# Side-chain changes in an antibody Fv directed at an immunity protein 52 domain

The starting design was an antibody Fv modelled against a bacterial immunity protein 52 domain-containing protein. All structures and binding effects were computed, not measured.

Target: MGPWSAVAKLLSEAVKIWRPLVATVDTQKYVRVFPDRPAVGWMIYLPTILTEHHVPEAHALIGVADEGNQQMGTIVVSVTDGAFSGTDPEHVRSANAIEVRLVDQDLLPRYIDL

Starting design: VH: EVQLVESGGGLVQPGGSLRLSCAASEFTIGDSAMSWVRQAPGKGLEWVSVIRIISRLYYADSVKGRFTISRDNSKNTLYLQMNSLRAEDTGVYYCARDRQLRLDYWGQGTLVTVSS VL: DIQMTQSPSSLSASVGDRVTITCQASQDLGGSVNWYQQKPGKAPKLLIFDASNLQTGVPSRFSASGSGTDFTFTISSLQPEDIATYYCHQRDGYRDTFGQGTRLEIK

Co-folded model of the target and the binder:
Amino acid sequence: MGPWSAVAKLLSEAVKIWRPLVATVDTQKYVRVFPDRPAVGWMIYLPTILTEHHVPEAHALIGVADEGNQQMGTIVVSVTDGAFSGTDPEHVRSANAIEVRLVDQDLLPRYIDL
Amino acid sequence: EVQLVESGGGLVQPGGSLRLSCAASEFTIGDSAMSWVRQAPGKGLEWVSVIRIISRLYYADSVKGRFTISRDNSKNTLYLQMNSLRAEDTGVYYCARDRQLRLDYWGQGTLVTVSS
Amino acid sequence: DIQMTQSPSSLSASVGDRVTITCQASQDLGGSVNWYQQKPGKAPKLLIFDASNLQTGVPSRFSASGSGTDFTFTISSLQPEDIATYYCHQRDGYRDTFGQGTRLEIK
């Protein structure tokens, strides 16, 4: 049991209540790839069903289901070795690799589209 | 509403070349992935190629090395350059907007016939 | 490569019937399957995405469900305008795969 799983559980509960188009966990700034879109950070929720085939760079993928057991979307976790650090180059590399993978598939919305 | 209009289809001999165009309206073509899908007469749908938002290009094995997908953002137009055409490339070619793992808008298609 | 096997390949039914089409993936897809309708002589049209979500403007008689490898598409009460070929579709990384299609006709 690591801190990432507890945070992912909290994000999952928040997502079920608010049903957002996107939600992220992490406010630490780091150099991201696409400034016109939300950063991946530690974790990002997207309202799309995603698997390791879509996001092989993810350290974890957590499905979020509604009250009727219908999958609402997926939480994509960038690192599981501790809390995300915007100054750790391996953490930033993981978050940015996921960002590129998501944008490549048109899965990370632009701010203008939210 | 989003509209996609293909053109450039026609009759061509085996070994020949053809360039298809797909003019987009009501959205900016560079803001989404764009795909080509073809359909041989009486057959099902076959994915051909995609150009992604970050301009990565992917091709079906059957066309790799012969077809080139591209776009011109100033003209809001997607292209498919088809070289070394074969009889099995015959079919209707559709362009489609590719968003969130699905093809949400399709053009009406343009017919390519590869025949002696 | 992921293969999508669609059943049946053709189907005849009466107006008002419940119609079911299945699609089986060669690998676990989680639920990332889409369904398209192609009326004769027309381009395909997206009906359902991510296994169960209706595209805007699609009548509620269309539904779908499934996860893993087994996916089902249903028309609850067949209408004359539903004559079409129906395709399931998935994406594995960058490759799109369609089922071979199910041609639906009215008796």

Binder residues are marked HC (heavy chain) or LC (light chain) and numbered sequentially along each chain, not by an antibody scheme.

The heavy chain sat against the end of a target helix and the loop following it. HC R52, R99 and D31 formed salt bridges with target D104, D106 and R110, respectively, while HC I53, I54, R56, Q100 and L101 packed around this region. LC R91 and D92 hydrogen-bonded to a second loop, at target H54 and H53. Each trial was built on and compared with the best design so far, called the template.

## Trial 1: LC D50L

LC D50, in CDR-L2, lay at the edge of target P47, T48 and I49. Replacing it with leucine sharply reduced predicted binding. The variant could not be placed reliably, and such light contacts did not explain so large a loss.

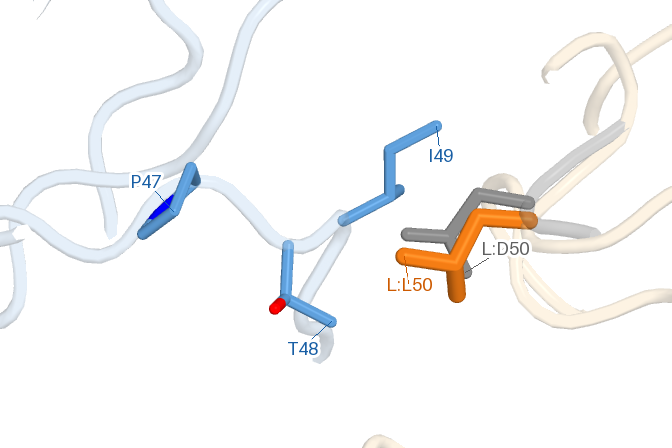
LC D50L laid onto the template's pose near target P47, T48 and I49, with the old side chain gray, the new one orange and target residues blue. Throughout, dashed lines are the polar contacts of just the one model drawn; the description keeps to bonds found in a majority of the models.

## Trial 2: HC L101F

HC L101, in CDR-H3, packed against target H54, Q105 and L107. With phenylalanine there, modelled binding worsened. The binding mode became uncertain, possibly because a rigid ring was too bulky for the space between these residues.

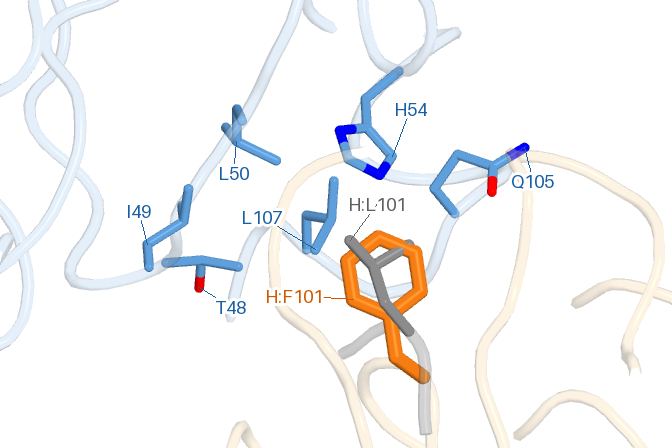
HC L101F with nearby target residues, including H54, Q105 and L107.

## Trial 3: HC R52N, HC Y58R and LC G93S

HC R52 packed and paired with target D104, which HC Y58 grazed, and LC G93 lay lightly against target H53 and Q105. This variant was predicted to bind far less tightly than the template. No dependable pose emerged. Losing the salt bridge may have contributed, but the changes were not separated.

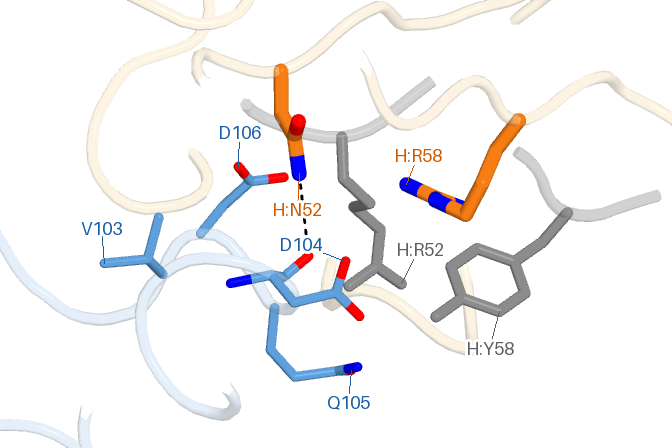
HC R52N and Y58R near target V103, D104, Q105 and D106.

## Trial 4: LC S52K and LC D92R

LC S52 brushed target Q70, and LC D92 packed against and hydrogen-bonded to target H53. Computed affinity declined. The variant's placement was unresolved, and either of the long, positive side chains could have been responsible.

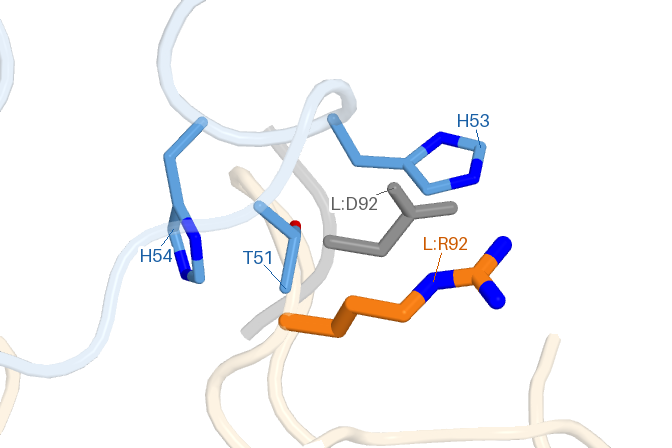
LC D92R near target T51, H53 and H54.

## Trial 5: HC D98L

HC D98, in CDR-H3, made only marginal contact with target D106. Leucine at this position lowered predicted binding. There was no reliable pose to explain why, although the aspartate may have helped to shape its own loop.

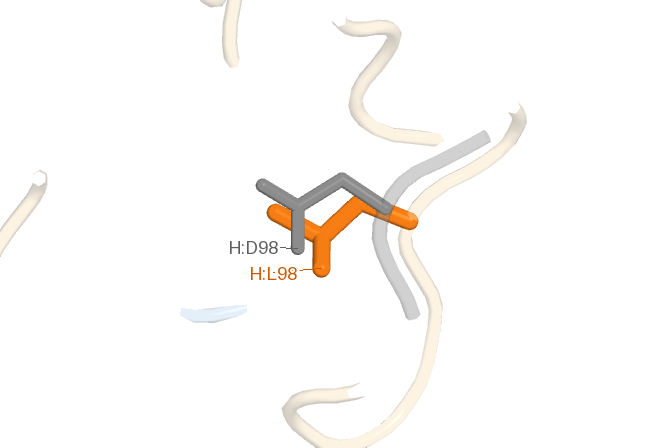
HC D98L, with no target residue close enough to be drawn.

## Trial 6: HC R52K and HC R99V

These arginines formed the salt bridges to target D104 and D106, respectively. Modelled binding worsened when both were replaced. The complex was poorly defined. Lysine keeps the charge but lacks arginine's flat hydrogen-bonding group, and valine offers neither, so either pairing may have suffered.

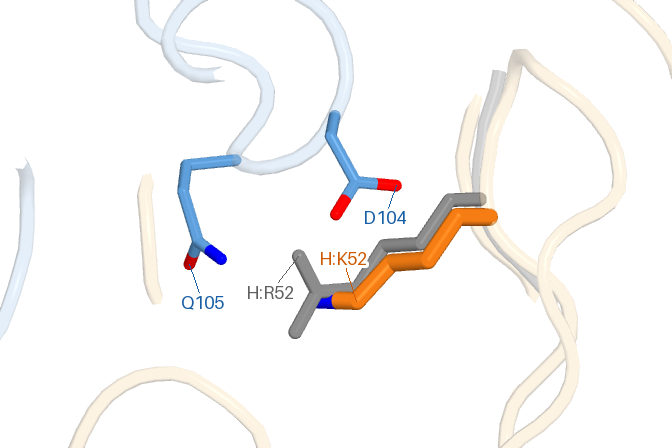
HC R52K beside target D104 and Q105.

## Trial 7: LC G93S

LC G93, in CDR-L3, only skimmed target H53 and Q105. Taken alone, the change to serine was predicted to tighten binding, and this variant became the template.

LC S93 made a backbone-to-backbone hydrogen bond with target H53 and further bonds to the backbone of H53 and H54, while LC D92 lost its bond to H53. A small hydroxyl side chain probably suited this loop's exposed backbone, and replacing glycine may also have steadied CDR-L3. In hindsight, the heavy-chain changes were the likelier cause of the loss in trial 3.

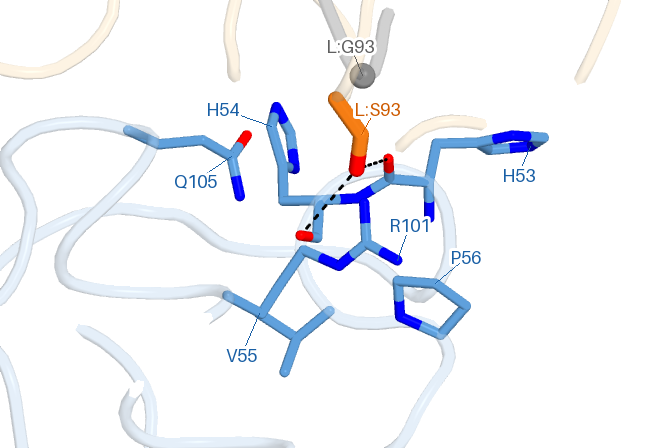
LC G93S with target H53, H54, R101 and Q105.

## Trial 8: HC R99K and LC N53R

In the new template, HC R99 only grazed target D106, and LC N53 had no lasting target contact. Computed affinity held steady, and the template was retained.

HC K99 stayed marginal, while LC R53 hydrogen-bonded to the backbone of target P47, Q71 and M72. LC S93 gave up side-chain bonds to the target H53 and H54 backbone and bonded to target R101, which LC Y94 released. These gains and losses may have cancelled.

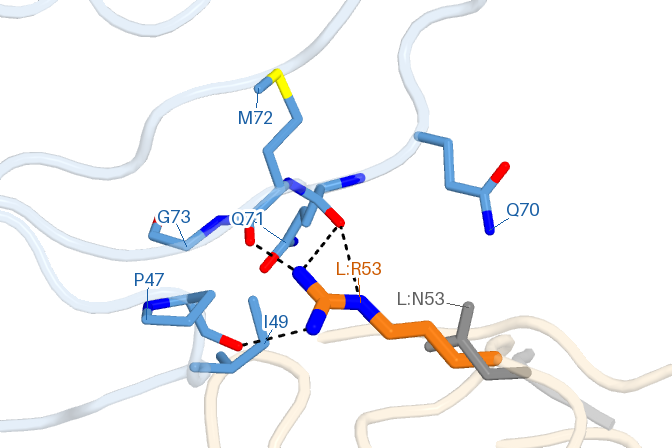
LC N53R near target P47, Q71 and M72.

## Trial 9: HC R99Q, LC D50E and LC D92R

HC R99 lay near target D106, while LC D50 packed on target I49 and LC D92 on target H53. Together, the changes brought predicted binding down steeply. No trustworthy pose was obtained. Both changes tried at LC 50 accompanied large losses, suggesting a preference for the short aspartate, but LC D92R had also appeared in a weaker variant.

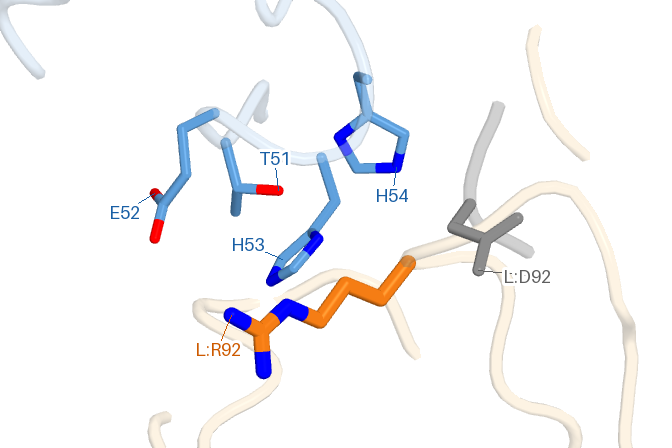
LC D92R beside target T51, E52, H53 and H54.

## Trial 10: LC N53R

LC N53, in CDR-L2, had no steady partner on the target. With arginine as the only change, modelled binding held, and the template stayed. LC R53 again reached the backbone of target P47, Q71 and M72. These bonds may have only repaid the cost of ordering and desolvating a long, charged side chain.

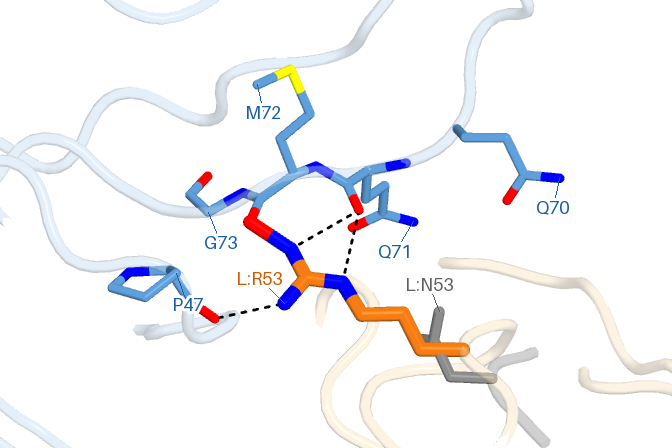
LC N53R with target P47, Q70, Q71 and M72.

## Trial 11: LC Y94L

LC Y94 hydrogen-bonded to target R101. The leucine variant was expected to bind about as tightly as the template and was not carried forward. LC L94 merely brushed R101, and LC S93 exchanged its bond to the target H54 backbone for packing. The tyrosine's hydrogen bond therefore appeared dispensable.

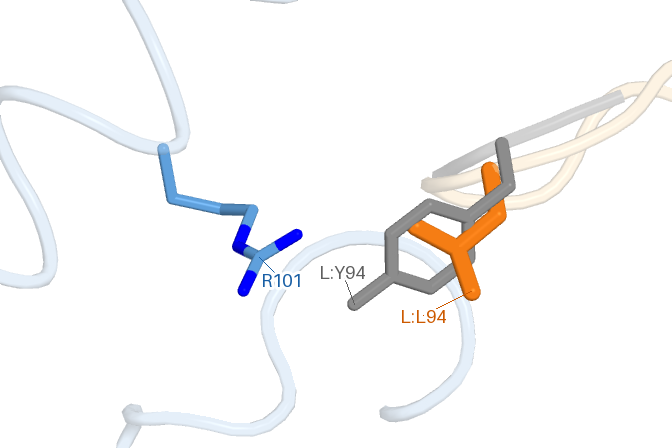
LC Y94L beside target R101.

## Trial 12: HC R99Y, LC D92I and LC Y94R

The original residues, respectively, grazed target D106, packed on target H53 and bonded to target R101. Computed affinity fell markedly. The variant had no well-defined pose. An arginine at LC 94 may have been repelled by target R101, though the other changes could also have mattered.

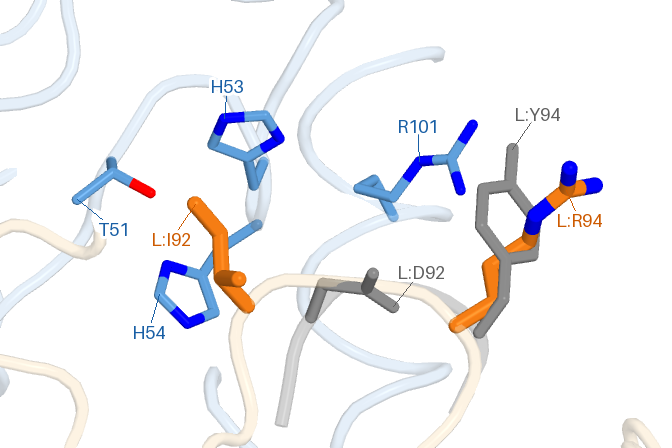
LC D92I and Y94R laid onto the template's pose near target T51, H53, H54 and R101.

## Trial 13: HC I53R, HC Q100R and LC S93N

HC I53 packed on target D106, HC Q100 skimmed target D106 and L107, and LC S93 bonded to the target H53 and H54 backbone. Predicted binding decreased.

HC R53 formed a salt bridge with target D106 but came close to target R37 and R110, where repulsion may have outweighed the gain. HC R100 packed on target L107. LC N93 kept only the backbone-to-backbone bond with target H53 and engaged target R101. Hydrogen bonds from HC Y58 to target D104 and from LC Y94 to target R101 disappeared.

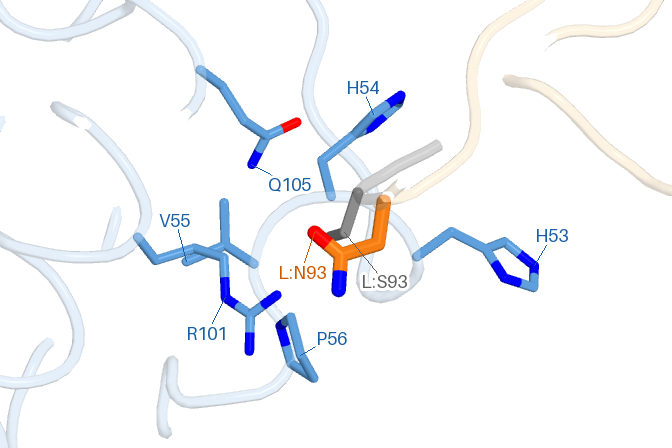
LC S93N with target H53, H54, R101 and Q105.

## Trial 14: LC L29N and LC S52G

LC L29, in CDR-L1, lightly touched target T51, and LC S52 hydrogen-bonded to target Q70. Modelled binding worsened.

LC N29 only brushed target T51 and H54, and LC G52 made no steady contact. LC Q27 and S93 lost bonds to target H53 and H54, respectively, and HC R56 stopped packing on target D104. Removing the serine hydroxyl or the leucine's support for its loop may have loosened the wider interface.

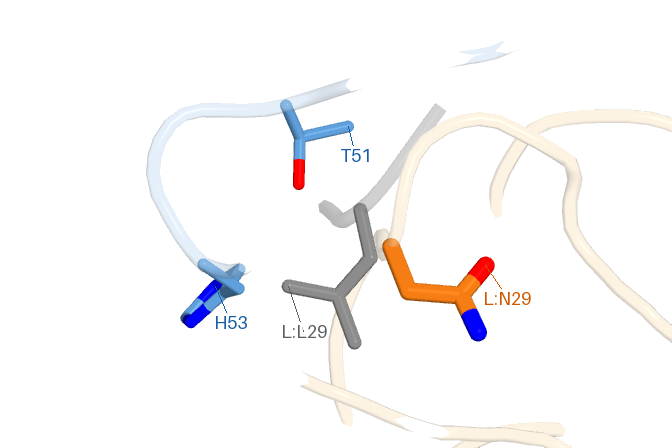
LC L29N near target T51 and H53.

## Trial 15: HC R52K, HC R99N and LC G31F

HC R52 packed and paired with target D104, while HC R99 and LC G31 made slight contact with target D106 and I49, respectively. This variant was predicted to bind much more weakly. Its position on the target was uncertain. Every variant that replaced HC R52 had fared poorly, though never with that change alone, and phenylalanine may have crowded the space left by glycine.

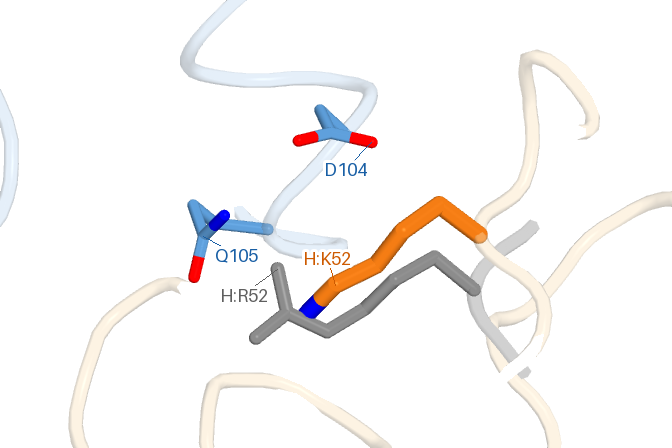
HC R52K near target D104 and Q105.

## Trial 16: LC L29I, LC G31D and LC S93N

LC L29 and G31 lay at the margins of target T51 and I49, and LC S93 bonded to the target H53 and H54 backbone. Computed affinity declined sharply. Without a reliable pose the cause remained open. Distortion of CDR-L1 was one possibility, since both variants that replaced LC G31 showed large losses.

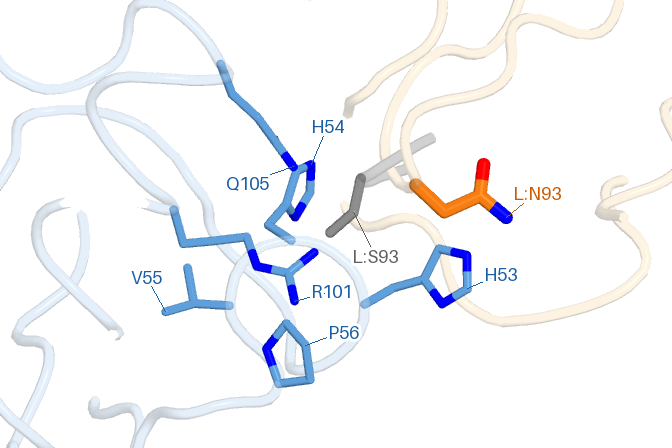
LC S93N among target H53, H54, R101 and Q105.

## Trial 17: HC I54L, LC N53R and LC D92Y

HC I54 packed on target F34 and D104, LC N53 lacked a steady contact, and LC D92 packed on target H53. Predicted binding rose, and all three changes entered the template.

HC L54 kept the packing and added a backbone hydrogen bond to target D104. HC I53 gained packing and a backbone bond there too, and HC R52 packed on target Q105. LC Y92 packed on target T51 and H53, with backbone bonds to T51 and H54, while LC R53 bonded to the target P47 and M72 backbone. HC Y58 lost its bond to target D104, and LC Q27 and S93 lost bonds to target H53.

Since LC N53R alone had been neutral, the gain probably involved a closer CDR-H2 fit, the aromatic ring against the histidine loop, or both.

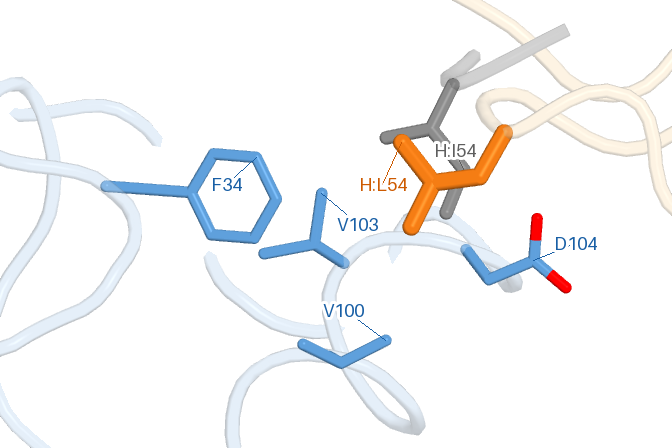
HC I54L with target F34, V100, V103 and D104.

## Trial 18: HC S32Y and LC S93N

HC S32, in CDR-H1, grazed target D106, and LC S93 now simply packed on target H53. Modelled binding improved, and both changes were kept.

HC Y32 packed on target D106, as did HC Q100, while LC N93 maintained the contact with target H53. The larger tyrosine may have filled a gap, although neither change was isolated. LC S93N had appeared in two weaker variants, so its effect may have been masked there or have depended on the template.

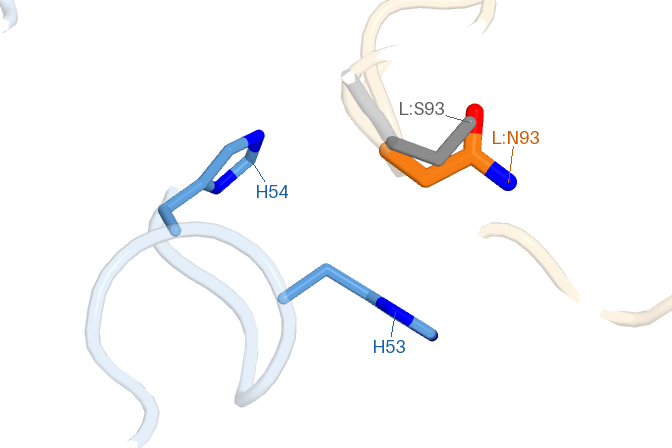
LC S93N beside target H53 and H54.

## The final design and the target's preferences

The trial 18 variant was the best overall, with a confidently modelled interface and far better predicted binding than the start. It carried HC S32Y and I54L and LC N53R, D92Y and G93N.

Final design: VH: EVQLVESGGGLVQPGGSLRLSCAASEFTIGDYAMSWVRQAPGKGLEWVSVIRILSRLYYADSVKGRFTISRDNSKNTLYLQMNSLRAEDTGVYYCARDRQLRLDYWGQGTLVTVSS VL: DIQMTQSPSSLSASVGDRVTITCQASQDLGGSVNWYQQKPGKAPKLLIFDASRLQTGVPSRFSASGSGTDFTFTISSLQPEDIATYYCHQRYNYRDTFGQGTRLEIK

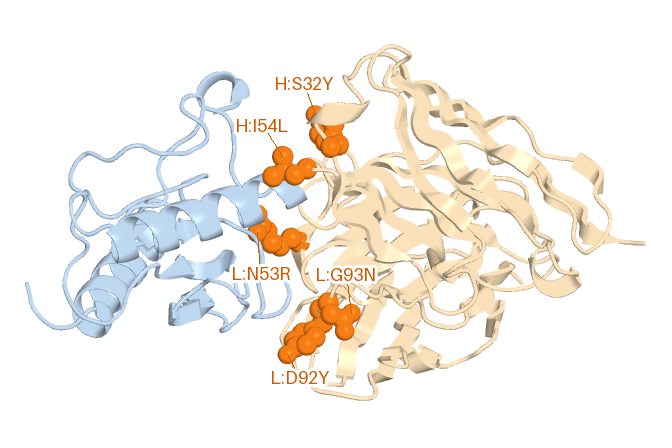
The final complex, with the target pale blue, the binder pale orange and side chains that differ from the start as orange spheres.

The predictions favored close packing and backbone hydrogen bonds at two sites. Around target F34, D104 and D106, they favored aliphatic residues at HC 53 and 54 and tyrosine at HC 32, with HC R99 and D31 pairing with target D106 and R110. Arginine remained the best-supported choice at HC 52, although it ended up packing on target D104 and Q105 without its salt bridge. Leucine at HC 101 fitted among target T48, H54 and L107.

Along the target loop from P47 to H54, they favored tyrosine at LC 92, a small polar residue at LC 93 and aspartate at LC 50, with LC S52 reaching target Q70. LC 53 accepted asparagine or arginine, and LC 94 tyrosine or leucine.

The clearest changes to avoid were leucine at LC 50 or HC 98 and phenylalanine at HC 101. Combined changes also argued, less firmly, against altering LC L29 or G31 and against adding arginine at HC 53, LC 92 or LC 94.